Mutating a three-helix minibinder against a phasin

The target, a phasin family protein from Actinomycetes: MADSTSNKSTGGAADKGADKGAFDEAVARGQEVFETTEARIRELNEQIIDAAKKTGSTSLDTYEKALSSILEYETKAAEATQIDFVNAVTKAHVSFVTDMSKAFTDAAREMLK

The starting binder, 78 residues long: MSEKLEKLIEKIEDFFGKYKEFKKNAKKYAGDDPEYFDELMDEWQEDFEKDLLKKVEDLDEEELEIAEKVFEKLEKNI

A model of the two together, with the target as the first chain:
Amino acid sequence: MADSTSNKSTGGAADKGADKGAFDEAVARGQEVFETTEARIRELNEQIIDAAKKTGSTSLDTYEKALSSILEYETKAAEATQIDFVNAVTKAHVSFVTDMSKAFTDAAREMLK
Amino acid sequence: MSEKLEKLIEKIEDFFGKYKEFKKNAKKYAGDDPEYFDELMDEWQEDFEKDLLKKVEDLDEEELEIAEKVFEKLEKNI
């Protein structure tokens, strides 16, 4: 069996176009993941503030687990882009949300004691 | 360095400055005014999305490498 691949030029610089296309798609996936996780974090935060007032520490445990899962997914999705800037922005976002979430849950648990 | 890169670096510095401020006050805001705390987090995440992630298409790979190094340096100071 001959191992030949037919290459067809369809408009412009194929090599740079192919590389730029893959890069653009990785960027778009990183942006989409960030937008999706941001929306889920926002909804989680809105729901848990009211739930914590009503149901106490069990709601906080669920919040922490849900948040950890969202941030882990975001981290892995950013790594898949292989774009250093996307990973750096994501790492900063994860660190910020983690630190602020801990401040929130620490304060909430103190109030429930 | 390009004008676009300089603007992005300023935004990165501004975001980490806000991060340090939030970190110093986070426990107070979370305990005293959780709705305000949530609004600050939403604003911070919108700034990440609008000012950082959406600007990737405006910069080339060399400029993005510089921006990534600024992120790493500032993150170590948090």

The site lies across target helices, where the nonpolar F23, F34, F85, V89, F96 and M100 are flanked by charged residues such as E35, E38, R42 and D99. All structures and outcomes here are computational estimates, and none has been measured. Each candidate adds mutations to the parent sequence, the best binder up to that point.

1. What does F16W do in the binder's first helix, where F16 rests against target A92? The candidate is far inferior by the score. It has no reliable predicted pose, so the cause is uncertain, but tryptophan may be too bulky for this space.

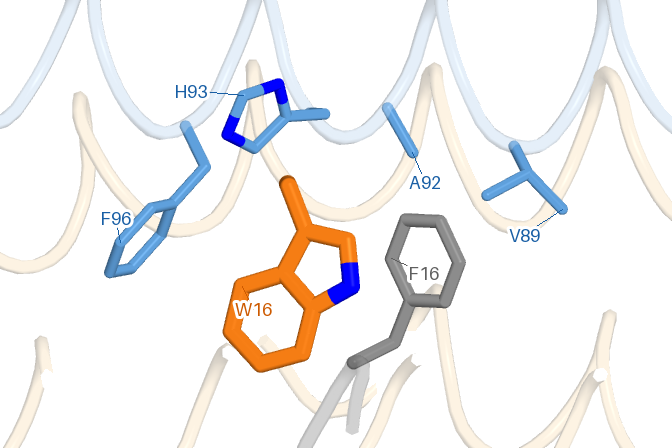
F16W laid onto the parent's pose near target V89, A92, H93 and F96, with the old side chain gray, the new one orange and target residues blue. Here and below, any dashes link polar atoms that lie close in one sampled model; the text goes by what most predictions agree on, which may be fewer bonds.

2. How do E57T and F71D fare together? Binder E57 grazes target Q31, while F71, in the third helix, covers target F85, A88, V89 and A92. By the score, the pair is far inferior, and the binder cannot be placed with confidence. Putting a charge on that nonpolar patch is the likelier cause, though neither mutation is tested alone.

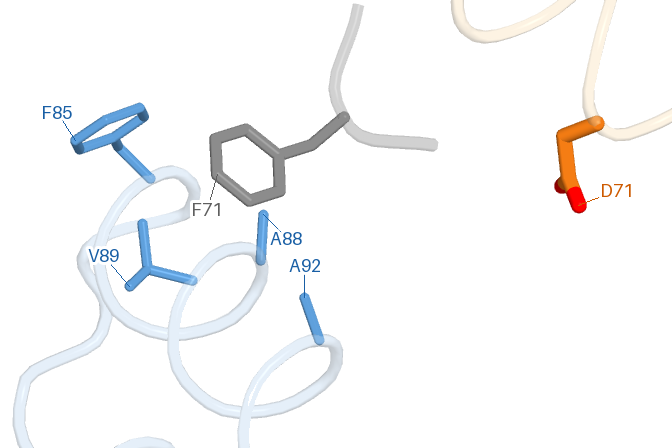
F71D overlaid on the parent's pose, with target F85, A88, V89 and A92.

3. What about P34I with E49W, both in the second helix? Binder P34 brushes target I49, and E49 lies against target F34 and E35, close to the negative charges of E35 and E38. This candidate is far inferior by the score, with no dependable pose. Tryptophan may crowd the interface, or the helix may need its proline.

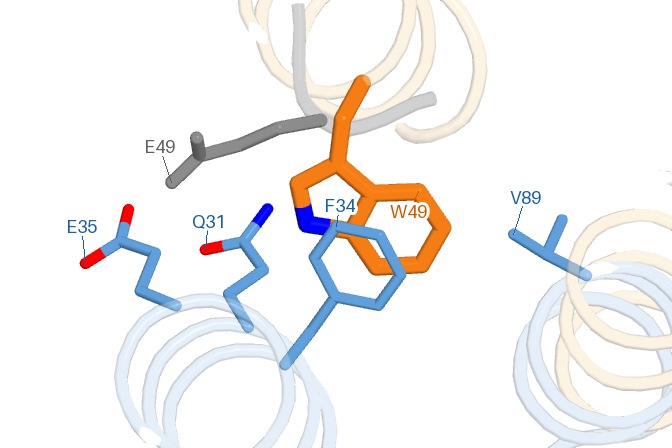
E49W overlaid on the parent's pose, with target Q31, F34, E35 and V89.

4. What happens with D42N, given that binder D42 forms a salt bridge with target R42? The candidate is superior by the score and becomes the parent sequence. Asparagine still touches the arginine, without the salt bridge, and binder L53 gains contact with target Q31. These contacts do not clearly explain the gain, though removing a charge may suit an acid-rich helix.

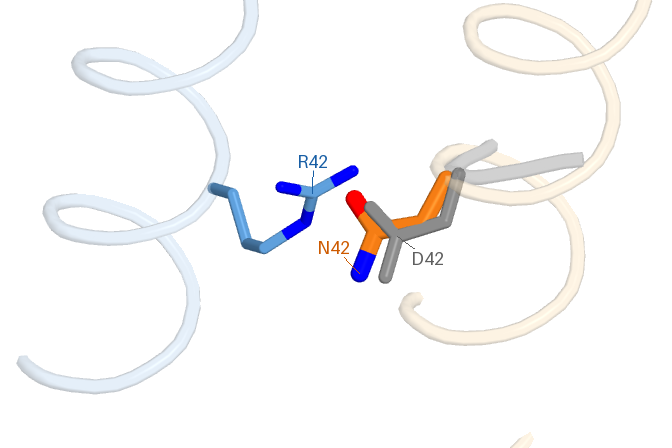
D42N beside target R42.

5. How does D38M with F48E compare? Binder D38 hydrogen-bonds to target N45 and touches I49, while F48 sits against target F34 and V89. The result is far superior by the score, and both mutations join D42N in the parent sequence. M38 reaches target N45, I48, I49 and F104, whereas E48 makes no lasting contact. A flexible, nonpolar methionine plausibly suits that largely greasy patch, but the credit belongs to the pair.

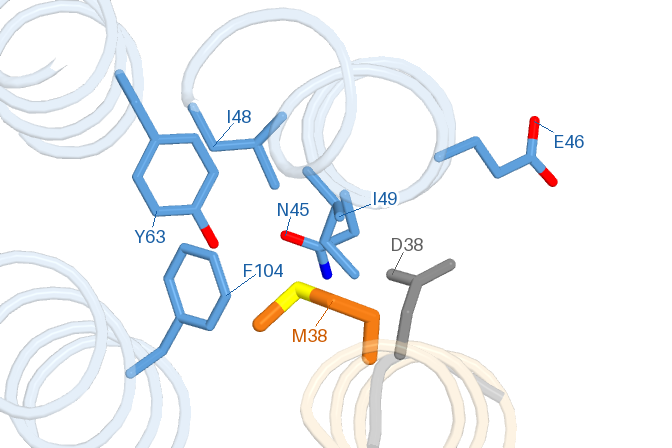
D38M among target N45, E46, I48, I49, Y63 and F104.

6. What follows from L8V, which shortens a first-helix leucine touching target F85? The candidate is inferior by the score. Valine no longer holds contact with the target, probably because it is too short to reach the ring.

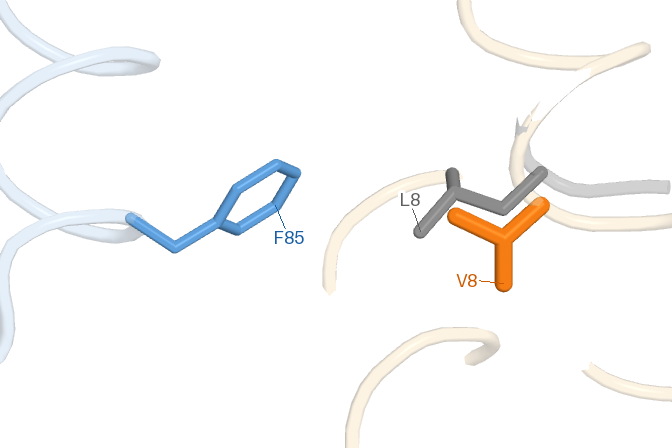
L8V near target F85.

7. What do W44F and Q45N do in the middle of the second helix? Binder W44 leans on target F96, and Q45 meets target E38, I41 and H93, hydrogen-bonding to the histidine. The score rates this candidate far inferior. The binder adopts a different pose, in which neither new residue keeps a stable contact. Both are smaller, so lost reach at either position may be responsible.

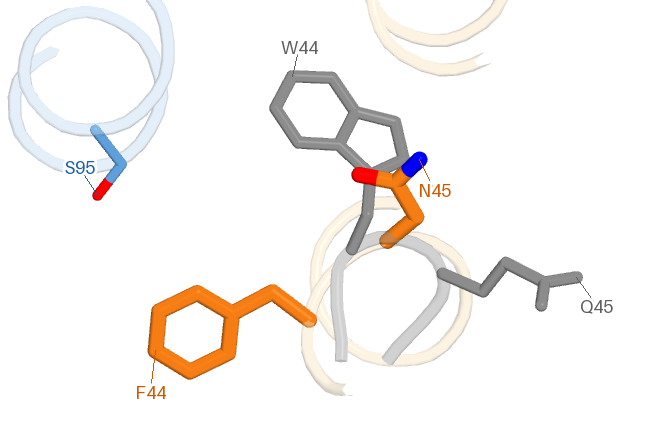
W44F and Q45N near target S95, with the old binder laid onto the new pose.

8. What is the effect of A26P, where the binder's first-helix alanine touches target M100? The candidate is about level by the score, and the parent sequence stays. Proline only skims target A103, and binder K23 loses its salt bridge to target D99. New contacts from binder F15, Y19 and F22 may compensate.

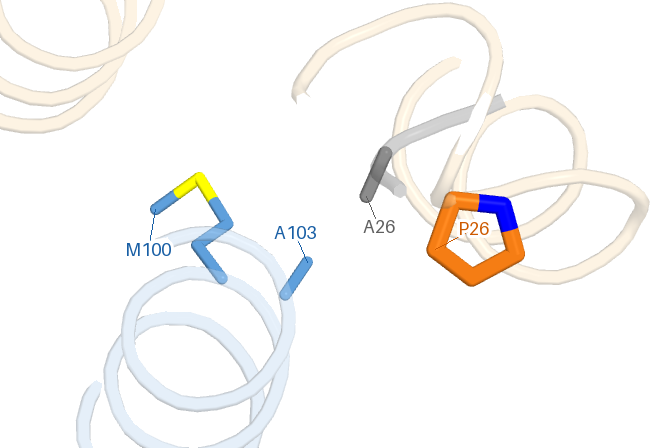
A26P with target M100 and A103.

9. And A26Y, which puts a large ring at that same contact with target M100? By the score it is comparable, and it is not kept. Tyrosine touches target M100 and A103, while binder Y19 loses its hydrogen bonds to the target backbone. Position 26 appears tolerant, with no net reward for bulk.

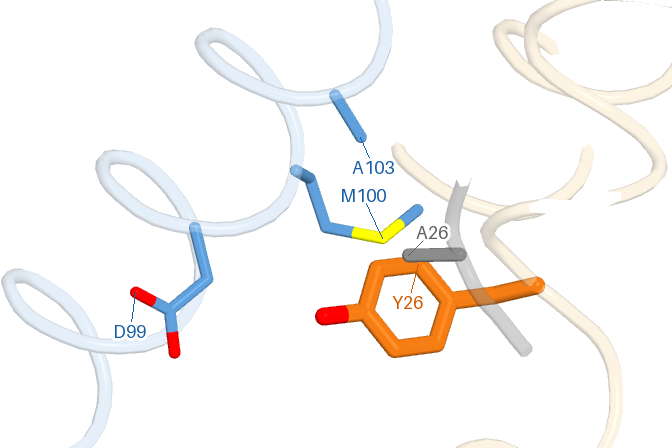
A26Y with target D99, M100 and A103.

10. How do M41V and L53K fare? Binder M41 contacts target F96 and M100, while L53 lies against target F34, V86 and V89 and makes a backbone hydrogen bond with Q31. The pair is roughly equal to the parent sequence by the score and is not adopted. Valine keeps both of methionine's partners, and lysine trades leucine's contacts for a salt bridge to target E35, perhaps an even exchange.

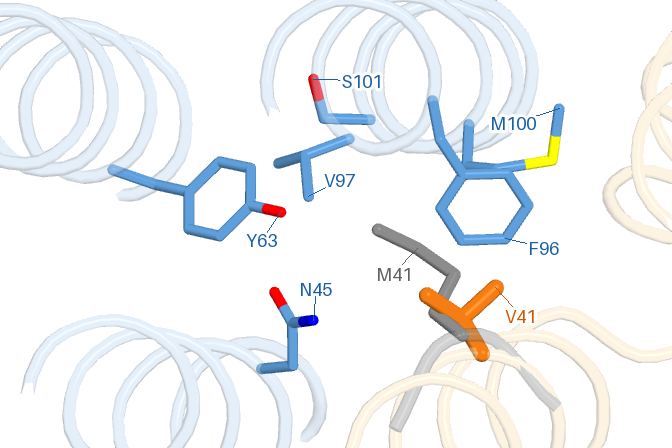
M41V among target N45, Y63, F96, V97, M100 and S101.

11. What comes of F37D with L59Y? Binder F37 rests on target M100 and F104, and L59, in a loop, just reaches target F23. The candidate is far inferior by the score. Aspartate scarcely meets either former partner, and the tyrosine remains marginal. Replacing a ring with a short acid on a nonpolar surface probably does most of the harm, although the two mutations are not separated.

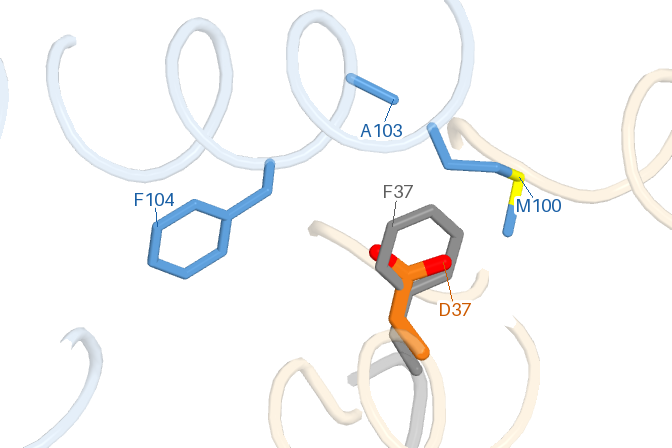
F37D with target M100, A103 and F104.

12. What if Y19L accompanies M38D? Binder Y19 lies along target S95 and F96, hydrogen-bonding to their backbone and to D99, while M38 touches target N45, I48, I49 and F104. This combination is far inferior by the score and yields no trustworthy pose. Leucine lacks the tyrosine hydroxyl, and aspartate lacks methionine's nonpolar reach, so either loss could matter.

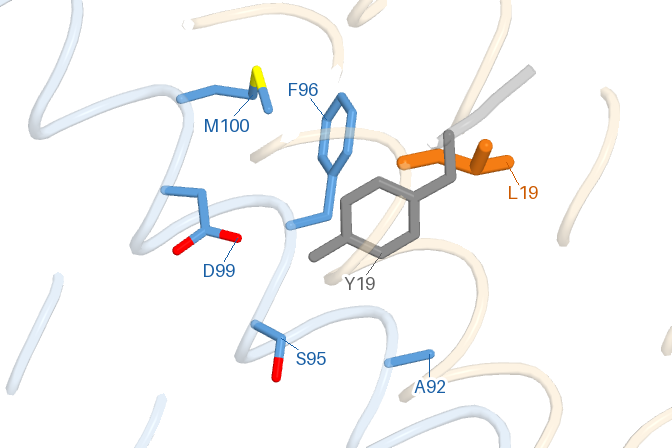
Y19L overlaid on the parent's pose, with target A92, S95, F96, D99 and M100.

13. What does E61F change in the third helix, where binder E61 touches target F23? The score is essentially unchanged, so the parent sequence stands. Phenylalanine meets the same residue, which suggests that this peripheral contact has little need of an aromatic partner.

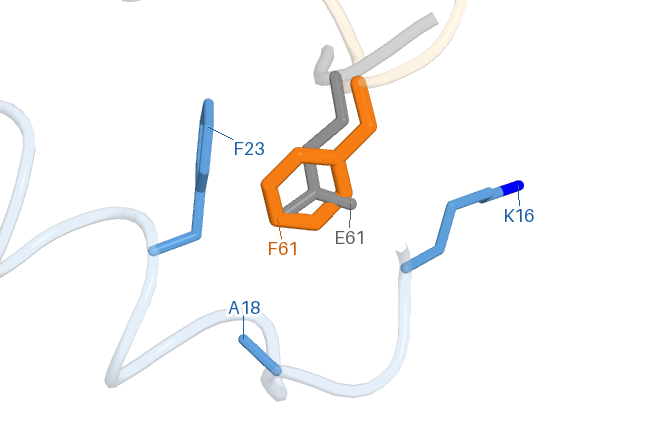
E61F near target K16, A18 and F23.

14. How does Y19V fare alone, replacing the binder tyrosine that engages target S95, F96 and D99? It is far inferior by the score. Valine makes no persistent contact with the target. Together with the candidate carrying Y19L, this suggests that the position needs tyrosine's long ring, its hydrogen bonds or both.

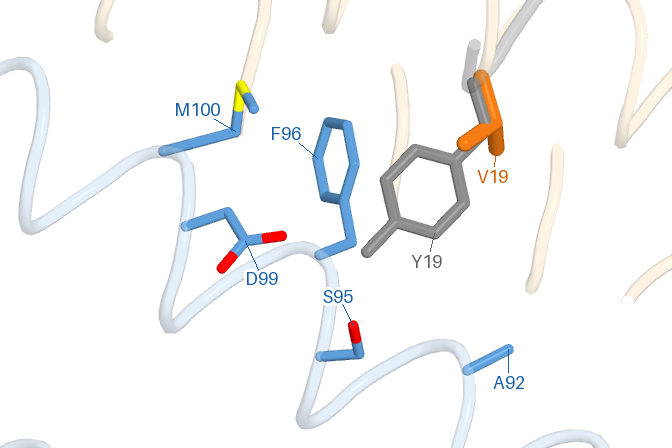
Y19V with target A92, S95, F96, D99 and M100.

15. What about M38Y with A67L? Binder M38 contacts target N45, I48, I49 and F104, and A67 faces target F85. By the score, the candidate is far inferior. Tyrosine keeps those partners and adds a hydrogen bond to target Y63, and leucine still touches F85. However, binder L8 and I12 lose target F85, and F15 loses target A92. Extra bulk at either position may push the first helix away.

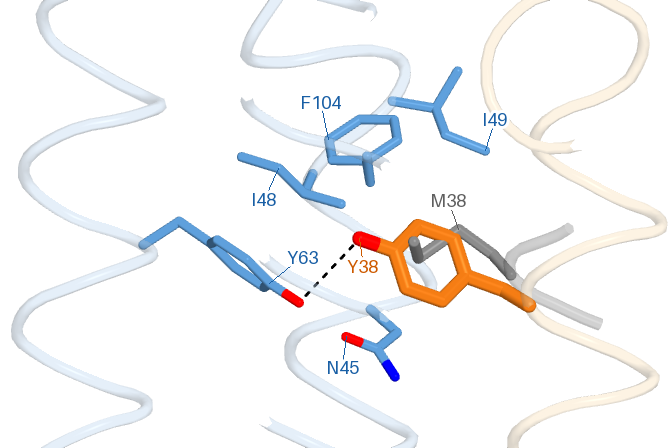
M38Y among target N45, I48, I49, Y63 and F104.

16. What results from N42R with E49D? Binder N42 touches target R42 and hydrogen-bonds to N45, while E49 lies against target F34 and H93. The candidate is far inferior by the score. Arginine holds no contact, and aspartate keeps both partners and hydrogen-bonds to target H93, but sits near the negative target E38. Repulsion there, or between the binder and target arginines, could be the cause.

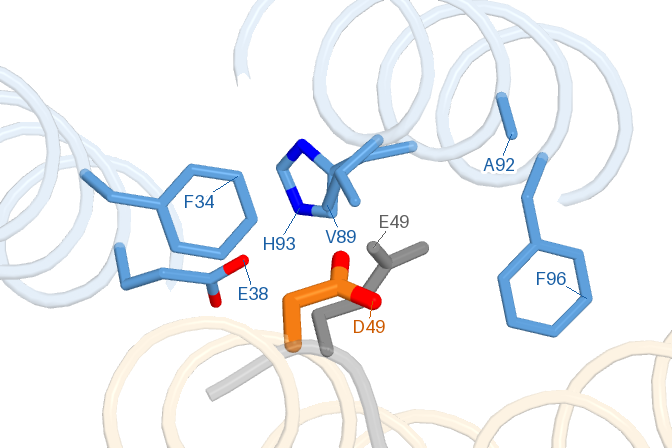
E49D among target F34, E38, V89, A92, H93 and F96.

The best design overall comes from candidate 5 and carries D38M, D42N and F48E. It is far superior to the start by the score, and its interface is predicted with confidence.

Its sequence: MSEKLEKLIEKIEDFFGKYKEFKKNAKKYAGDDPEYFMELMNEWQEDEEKDLLKKVEDLDEEELEIAEKVFEKLEKNI

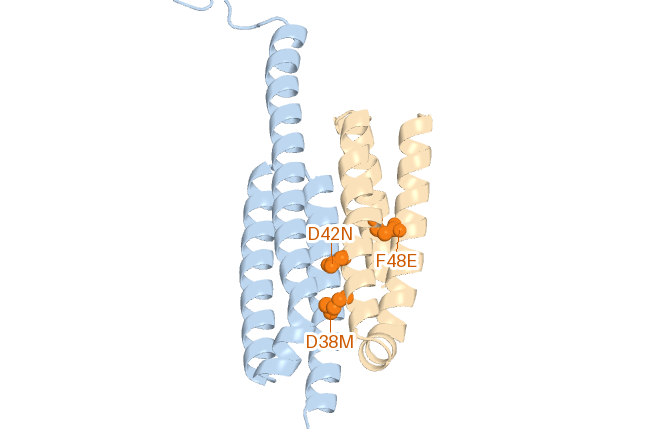
The final complex, with the target pale blue, the binder pale orange and the side chains that differ from the start as orange spheres.

What does this target want from a binder? The predictions favor nonpolar coverage of its helices, supported by a few hydrogen bonds. Single mutations give the clearest evidence: tyrosine at binder position 19 beside target S95, F96 and D99, leucine at 8 to reach target F85, neutral asparagine at 42 beside target R42, and phenylalanine over tryptophan at 16.

With less certainty, because the mutations come in pairs, they favor methionine at 38 against target I48, I49 and F104, alongside glutamate at 48. The same caution applies to keeping the binder's aromatic F37, W44 and F71 over nonpolar patches and its long, polar Q45 at target H93. Binder positions 26 and 61 tolerate the changes tried, as do 41 and 53 together.

The modelled results argue against acids at 37, 38 or 71, shorter side chains at 8, 19, 44 or 45, like charges facing target R42 or E38, and added bulk at 16 or at 38 and 67 together.